# Mutating a minibinder against a glutaredoxin domain

The binder covers a target surface that combines a cysteine-bearing loop, neighbouring aromatic side chains, a stretch of accessible backbone and a lysine-rich helix. The target is a glutaredoxin domain-containing protein from the Terrabacteria group.

Target sequence: MKVFLYALSTCYHCQRTKKWLNEHQVDYDFVDVDLAEGEEKKRLVQEVKGLTGTTQFPVFKVGEQFTVGFNEELFKEMLGIT

Starting minibinder, 77 residues: QNYSEEFLRLQNLAFEIYDDGEPLKEPVSDPYMPETYEYKIKRYKELREKNPKKAEYYQERIEINEKILEIVRRMRQ

Structure prediction before any mutation:
Amino acid sequence: MKVFLYALSTCYHCQRTKKWLNEHQVDYDFVDVDLAEGEEKKRLVQEVKGLTGTTQFPVFKVGEQFTVGFNEELFKEMLGIT
Amino acid sequence: QNYSEEFLRLQNLAFEIYDDGEPLKEPVSDPYMPETYEYKIKRYKELREKNPKKAEYYQERIEINEKILEIVRRMRQ
């Protein structure tokens, strides 16, 4: 089960999500899309658009499931924790 | 909620623009939440110190968000 976060480095709710994941000792990878450049940034933006239909952040992804924005109860459900 | 023309203009300036003009957006919920702008200002100050080649760009971002934050704090009183 892979946990991934698409974020912006200046985004308050993205920081909340990172903090929440760290506090719950969740292993995850992330990318700050705003700090990427050139073709990598374009690829990441298209990936987010393809997944969510928008360019809104954070995008929290567990396996095939995703959610946009900070939602602690949904995070717990997606991760299978209480 | 009451959106002044100045507030909306500052919001549009504050979005991180993707290179084809489409904005990268933060959460859609409450544009009057001061924590959004407080965190942006903090992060832009950190990025300004770490990336002197972009310091003027980050300074402009700080000033935009400071103006928004002032408006938001007055509206929440």

Every structure and binding outcome here comes from computation, not experiment. Each candidate mutates the template, meaning the best binder so far.

## Aspartate 19 to arginine

What does reversing this loop charge do? Predicted binding is weaker. Asp19 forms a salt bridge with target Lys42, whereas Arg19 finds no lasting partner, probably because a positive side chain suits the lysine-rich helix poorly.

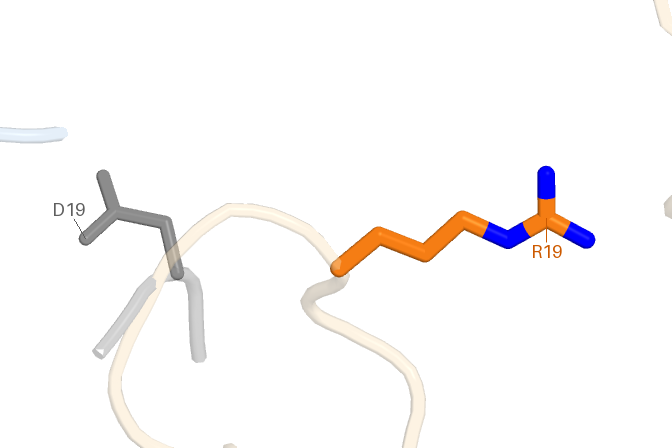
Aspartate 19 to arginine, with the old side chain gray and the new one orange; target residues, blue in close-ups, are too distant to appear. These views use one predicted model apiece and draw its polar contacts as dashes; only those that persist from model to model count as bonds in the text.

## Tyrosine 39 to glutamine

Can glutamine replace this ring in the binder's second helix? Computed binding goes down sharply. Tyr39 lies against target Thr10, Cys11, Tyr12 and Gln15. With glutamine the binder cannot be placed reliably, suggesting that the broad ring is an anchor.

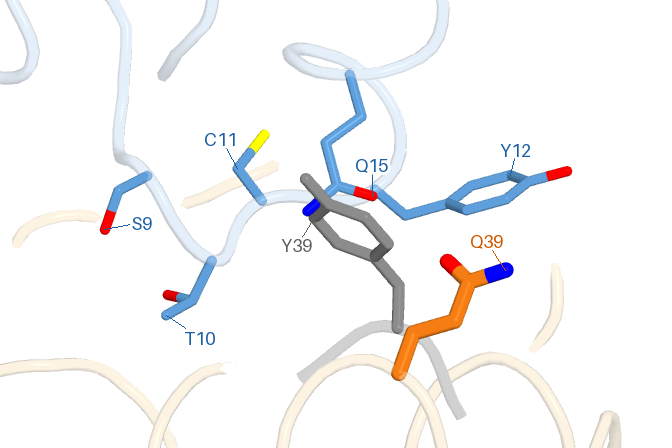
Tyrosine 39 to glutamine, beside target Ser9, Thr10, Cys11, Tyr12 and Gln15.

## Glutamate 22 to isoleucine, glutamate 26 to arginine

What follows from replacing both loop acids? The candidate ranks lower. Position 22 trades its salt bridge with target Lys49 for packing against target Lys41 and Val45. Position 26 leaves target Cys11 and only grazes target Gln56. Either mutation could be responsible.

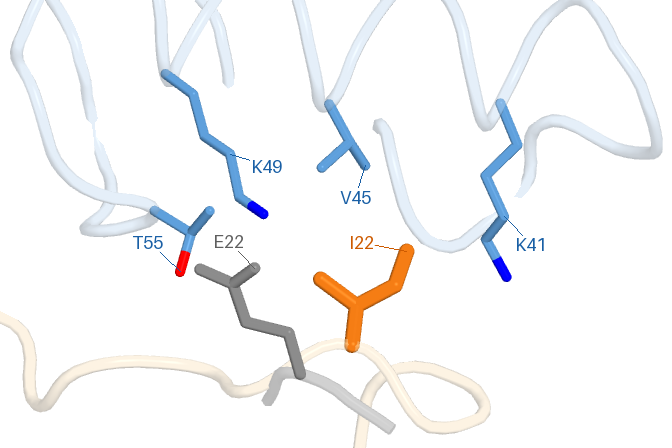
Glutamate 22 to isoleucine, with target Lys41, Val45, Lys49 and Thr55.

## Glutamate 16 to leucine, glutamate 22 to leucine

How do two leucines fare in the loop? They come out behind in the prediction. In the template, Glu16 just brushes target Asp34 and Lys41, while Glu22 pairs with target Lys49. Leucine cannot supply that charge, a possible cause, though the candidate has no dependable pose to inspect.

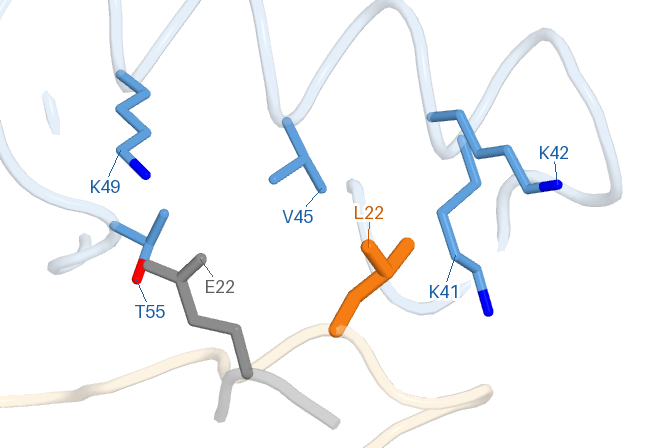
Glutamate 22 to leucine, near target Lys41, Lys42, Val45, Lys49 and Thr55.

## Glutamate 26 to lysine, lysine 54 to glutamine

Does this pair of charge changes matter? Predicted binding is about the same. The binder sits differently, with Lys26 against target Thr10 where Glu26 meets target Cys11; position 54 has no stable contact either way. The new pose may compensate for losing the acid. The template stays.

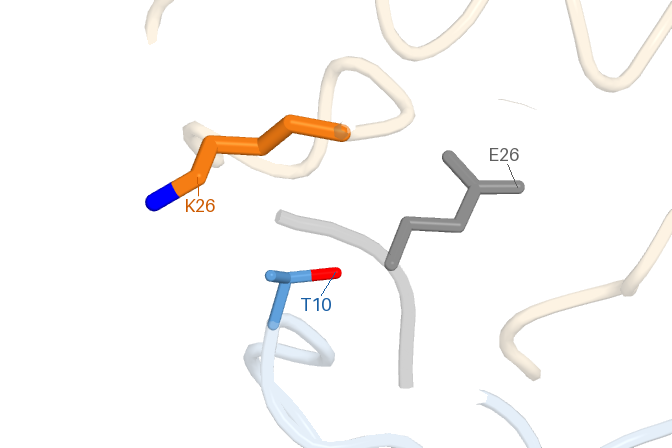
Glutamate 26 to lysine, beside target Thr10.

## Lysine 40 to glutamate

What if this helix position turns negative? The candidate ranks far lower. Lys40 rests against target Thr10, and with glutamate no trustworthy pose emerges. Lysine's reach or charge may be needed here.

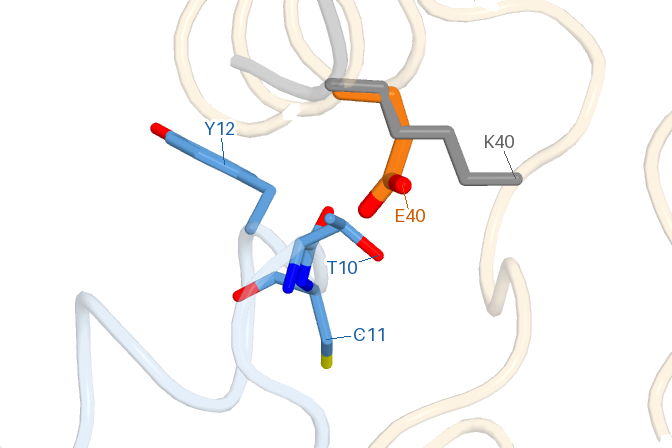
Lysine 40 to glutamate, with target Thr10, Cys11 and Tyr12.

## Glutamate 16 to leucine, valine 28 to glutamine

What happens when these two loop residues change together? Computed binding drops steeply, and the binder's placement becomes uncertain. Glu16 only skims the target and Val28 has no persistent partner, so their contacts do not explain the loss.

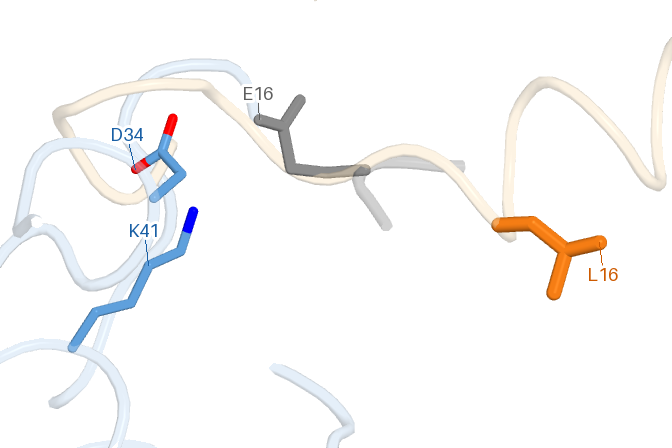
Glutamate 16 to leucine, near target Asp34 and Lys41.

## Valine 28 to serine

How does a small polar residue do here? The ranking is essentially unchanged, and the template is kept. Ser28 lightly touches target His13, which apparently adds little over the unengaged valine.

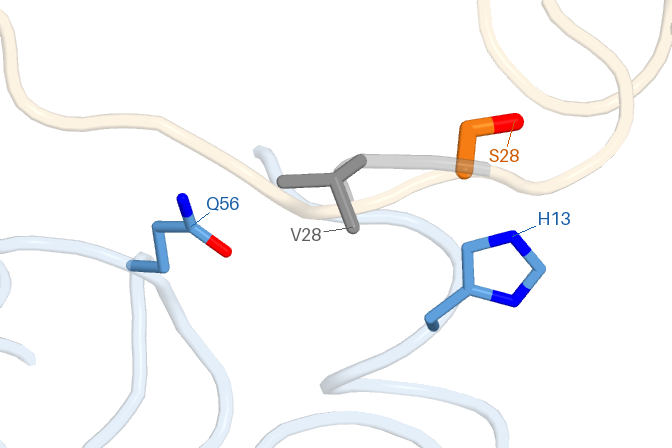
Valine 28 to serine, with target His13 and Gln56.

## Proline 23 to threonine, threonine 36 to isoleucine

What comes of pairing these loop and helix mutations? Predicted binding is much stronger, and both enter the template. Thr23 keeps proline's backbone hydrogen bond to target Thr55. Ile36 packs against target Tyr12, which Thr36 scarcely reaches. Elsewhere, binder Asp19 gains a salt bridge with target Lys41, while binder Tyr18 loses packing on that helix. A larger nonpolar side chain against the aromatic ring plausibly helps, but neither mutation is tested alone.

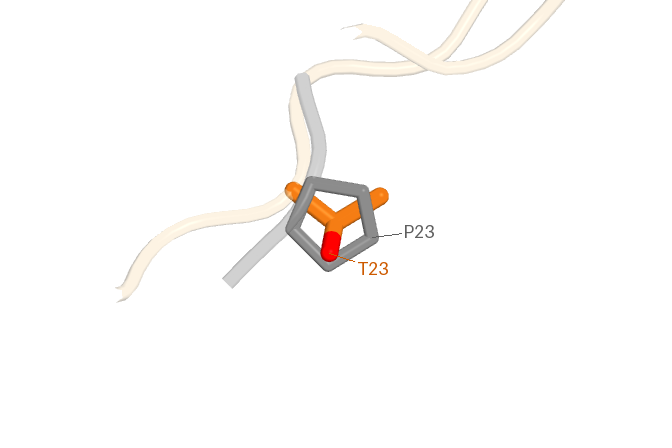
Proline 23 to threonine, with no target residue near enough to draw.

## Lysine 25 to leucine, isoleucine 36 to glycine

How does the new template respond to this pair? Computed binding goes down a long way. Lys25 makes backbone-to-backbone hydrogen bonds with target Thr55 and Phe57; in a shifted pose, Leu25 instead leans on target Leu8 and Phe57. Gly36 hardly reaches target Tyr12 and may also loosen its own helix. Both mutations could contribute.

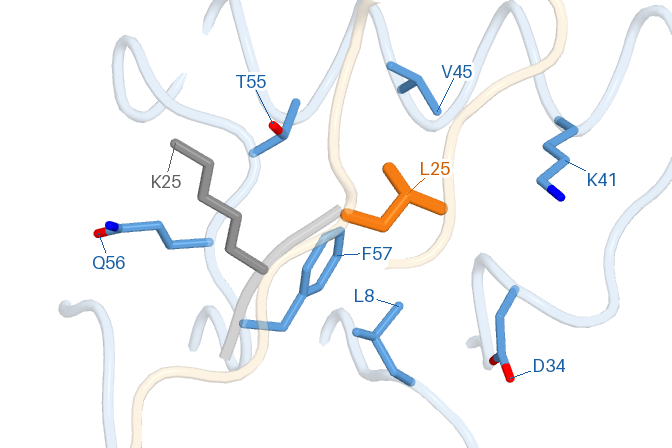
Lysine 25 to leucine, among target residues including Leu8, Thr55, Gln56 and Phe57.

## Glutamate 26 to alanine

What does trimming this side chain do? The candidate comes out far behind in the prediction. Ala26 still touches target Cys11, but binder Asp19 loses its salt bridge with target Lys41. Glutamate may help hold the loop in this pose in a way that simple packing cannot.

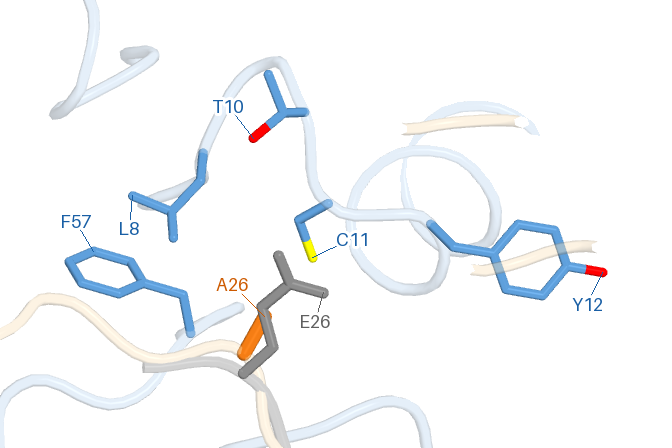
Glutamate 26 to alanine, with target Leu8, Thr10, Cys11, Tyr12 and Phe57.

## Glutamate 22 to isoleucine, glutamate 26 to isoleucine

Can branched nonpolar residues stand in for these acids? Predicted binding is far weaker. Ile22 meets target Thr55 in place of the salt bridge to target Lys49, and position 26 loses target Cys11. The pose shifts, and new packing by binder Tyr32 apparently cannot offset the lost polar interactions.

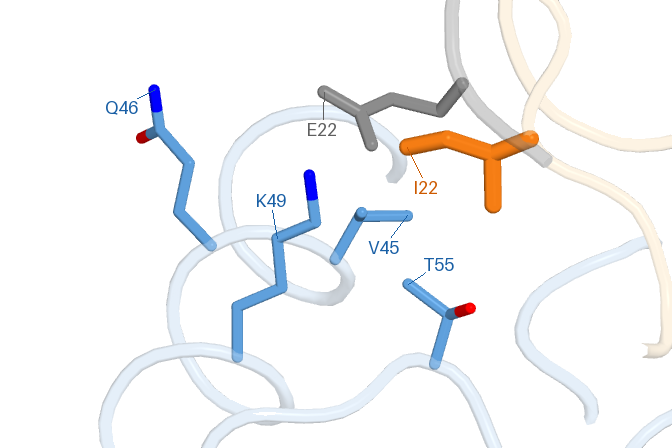
Glutamate 22 to isoleucine, near target Val45, Gln46, Lys49 and Thr55.

## Lysine 40 to threonine, tyrosine 44 to glutamate

What if two residues facing target Thr10 change at once? This candidate ranks much lower. Thr40 preserves lysine's hydrogen bond to that residue's backbone, while Glu44 keeps tyrosine's packing but not its hydrogen bond. Binder Asp19 also parts from target Lys41. The two mutations' effects cannot be separated.

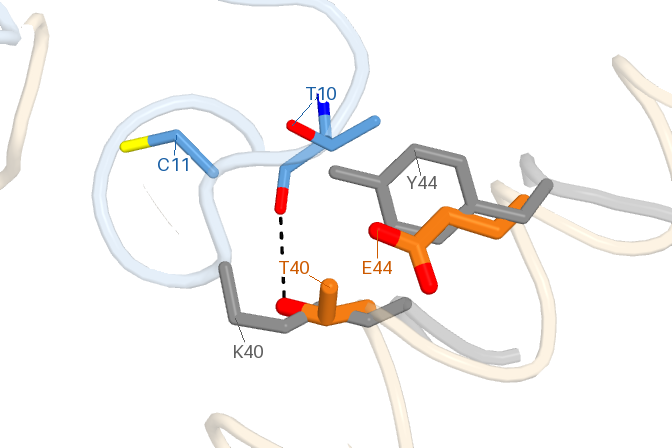
Lysine 40 to threonine and tyrosine 44 to glutamate, beside target Thr10 and Cys11.

## Lysine 40 to tyrosine

Does an aromatic ring suit this position? Computed binding falls substantially. Lysine's hydrogen bond to the target Thr10 backbone gives way to one with the target Tyr12 backbone, plus packing on target Cys11 and Tyr12. Despite other gains, binder Tyr44 loses its hydrogen bond to target Thr10 and binder Leu47 leaves target Leu35, so the ring may disturb how the helix sits.

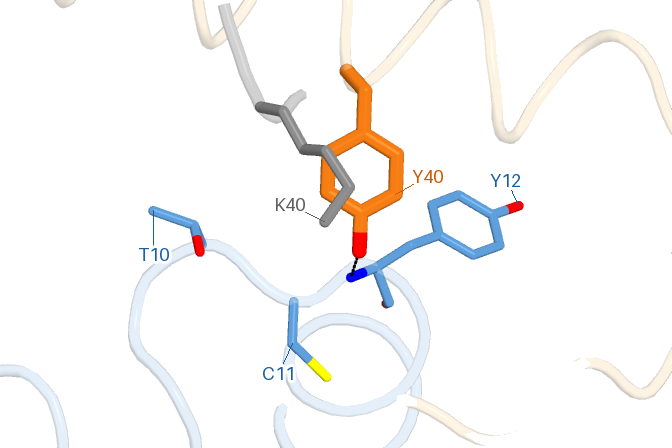
Lysine 40 to tyrosine, with target Thr10, Cys11 and Tyr12.

## Isoleucine 17 to leucine, isoleucine 36 to threonine

What happens when a conservative swap accompanies the return of Thr36? Predicted binding is much weaker. Position 17 stays at the interface's fringe, while position 36 loses its close fit against target Tyr12, and binder Met33 also leaves that ring. This supports a role for Ile36, although Leu17 may share the blame.

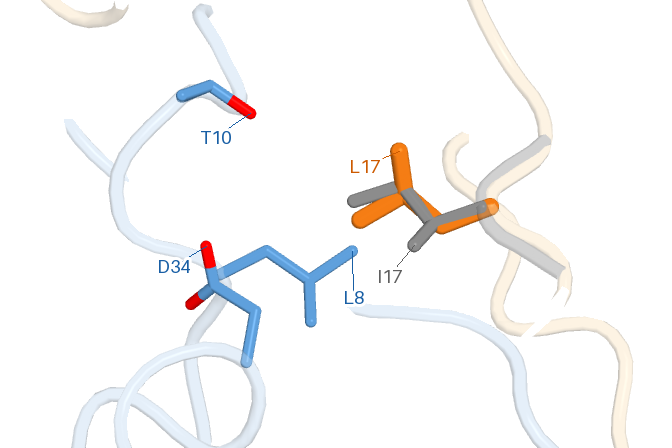
Isoleucine 17 to leucine, near target Leu8, Thr10 and Asp34.

## Proline 27 to asparagine

What does replacing this loop proline do? The candidate comes out ahead in the prediction and becomes the template. Pro27 makes only glancing contact. Asn27 hydrogen-bonds to target Gln56, pairs backbone to backbone with target Phe57, and rests on target Val68 and Gly69. Unlike proline, asparagine offers a backbone NH and a polar side chain, which probably suit this accessible stretch.

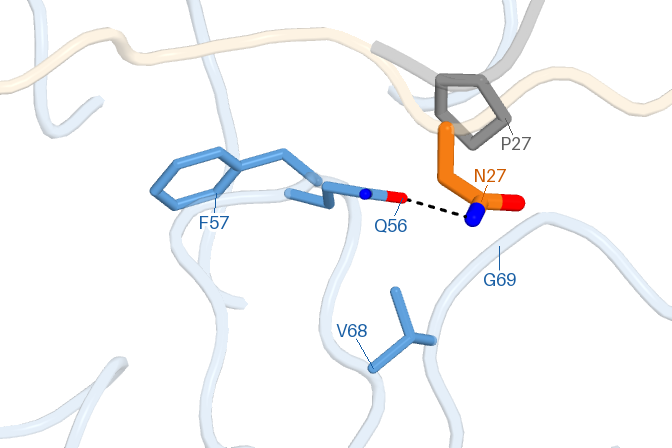
Proline 27 to asparagine, with target Gln56, Phe57, Val68 and Gly69.

## Proline 34 to glutamate, asparagine 51 to aspartate

Do two added acids make a difference? Computed binding goes down, so neither is kept. Neither position holds a target contact before or after. The effect may be indirect: amid gains elsewhere, binder Asn27 loses target Val68 and binder Val28 loses target His13.

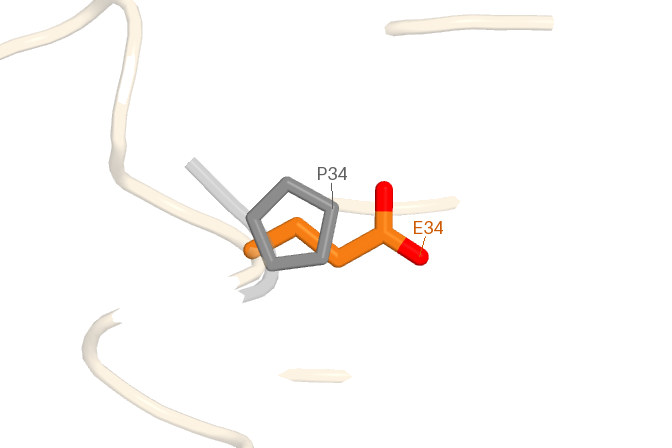
Proline 34 to glutamate, with no target residue within drawing distance.

## What this target wants from a binder

The best design carries proline 23 to threonine, proline 27 to asparagine and threonine 36 to isoleucine, and its predicted binding is far stronger than the starting design's.

Final sequence: QNYSEEFLRLQNLAFEIYDDGETLKENVSDPYMPEIYEYKIKRYKELREKNPKKAEYYQERIEINEKILEIVRRMRQ

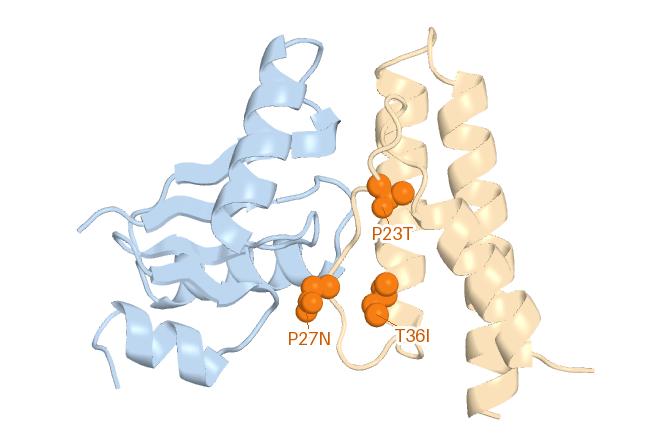
The final complex, with the target pale blue, the binder pale orange and side chains that differ from the start as orange spheres.

The predictions favor a binder loop whose backbone, at positions 23, 25 and 27, hydrogen-bonds to target Thr55 and Phe57, with Asn27 also reaching target Gln56. Nonpolar Leu24, never varied, sits against target Leu8, Val45 and Phe57. Acids are favored at binder positions 19 and 22, near the target's lysines, and in this pose at 26, where glutamate bonds to the backbone of target Tyr12 and His13.

On the binder's second helix, the predictions favor aromatic Tyr39 and long, positive Lys40 around target Thr10, and probably nonpolar Ile36 against target Tyr12. Binder Arg43 and Tyr44 complete that face.

They disfavor reversing the charge at binder position 19 or 40, putting tyrosine at 40, replacing the ring at 39 with glutamine, and swapping loop acids for nonpolar residues. New contacts alone do not ensure stronger predicted binding when established ones are lost.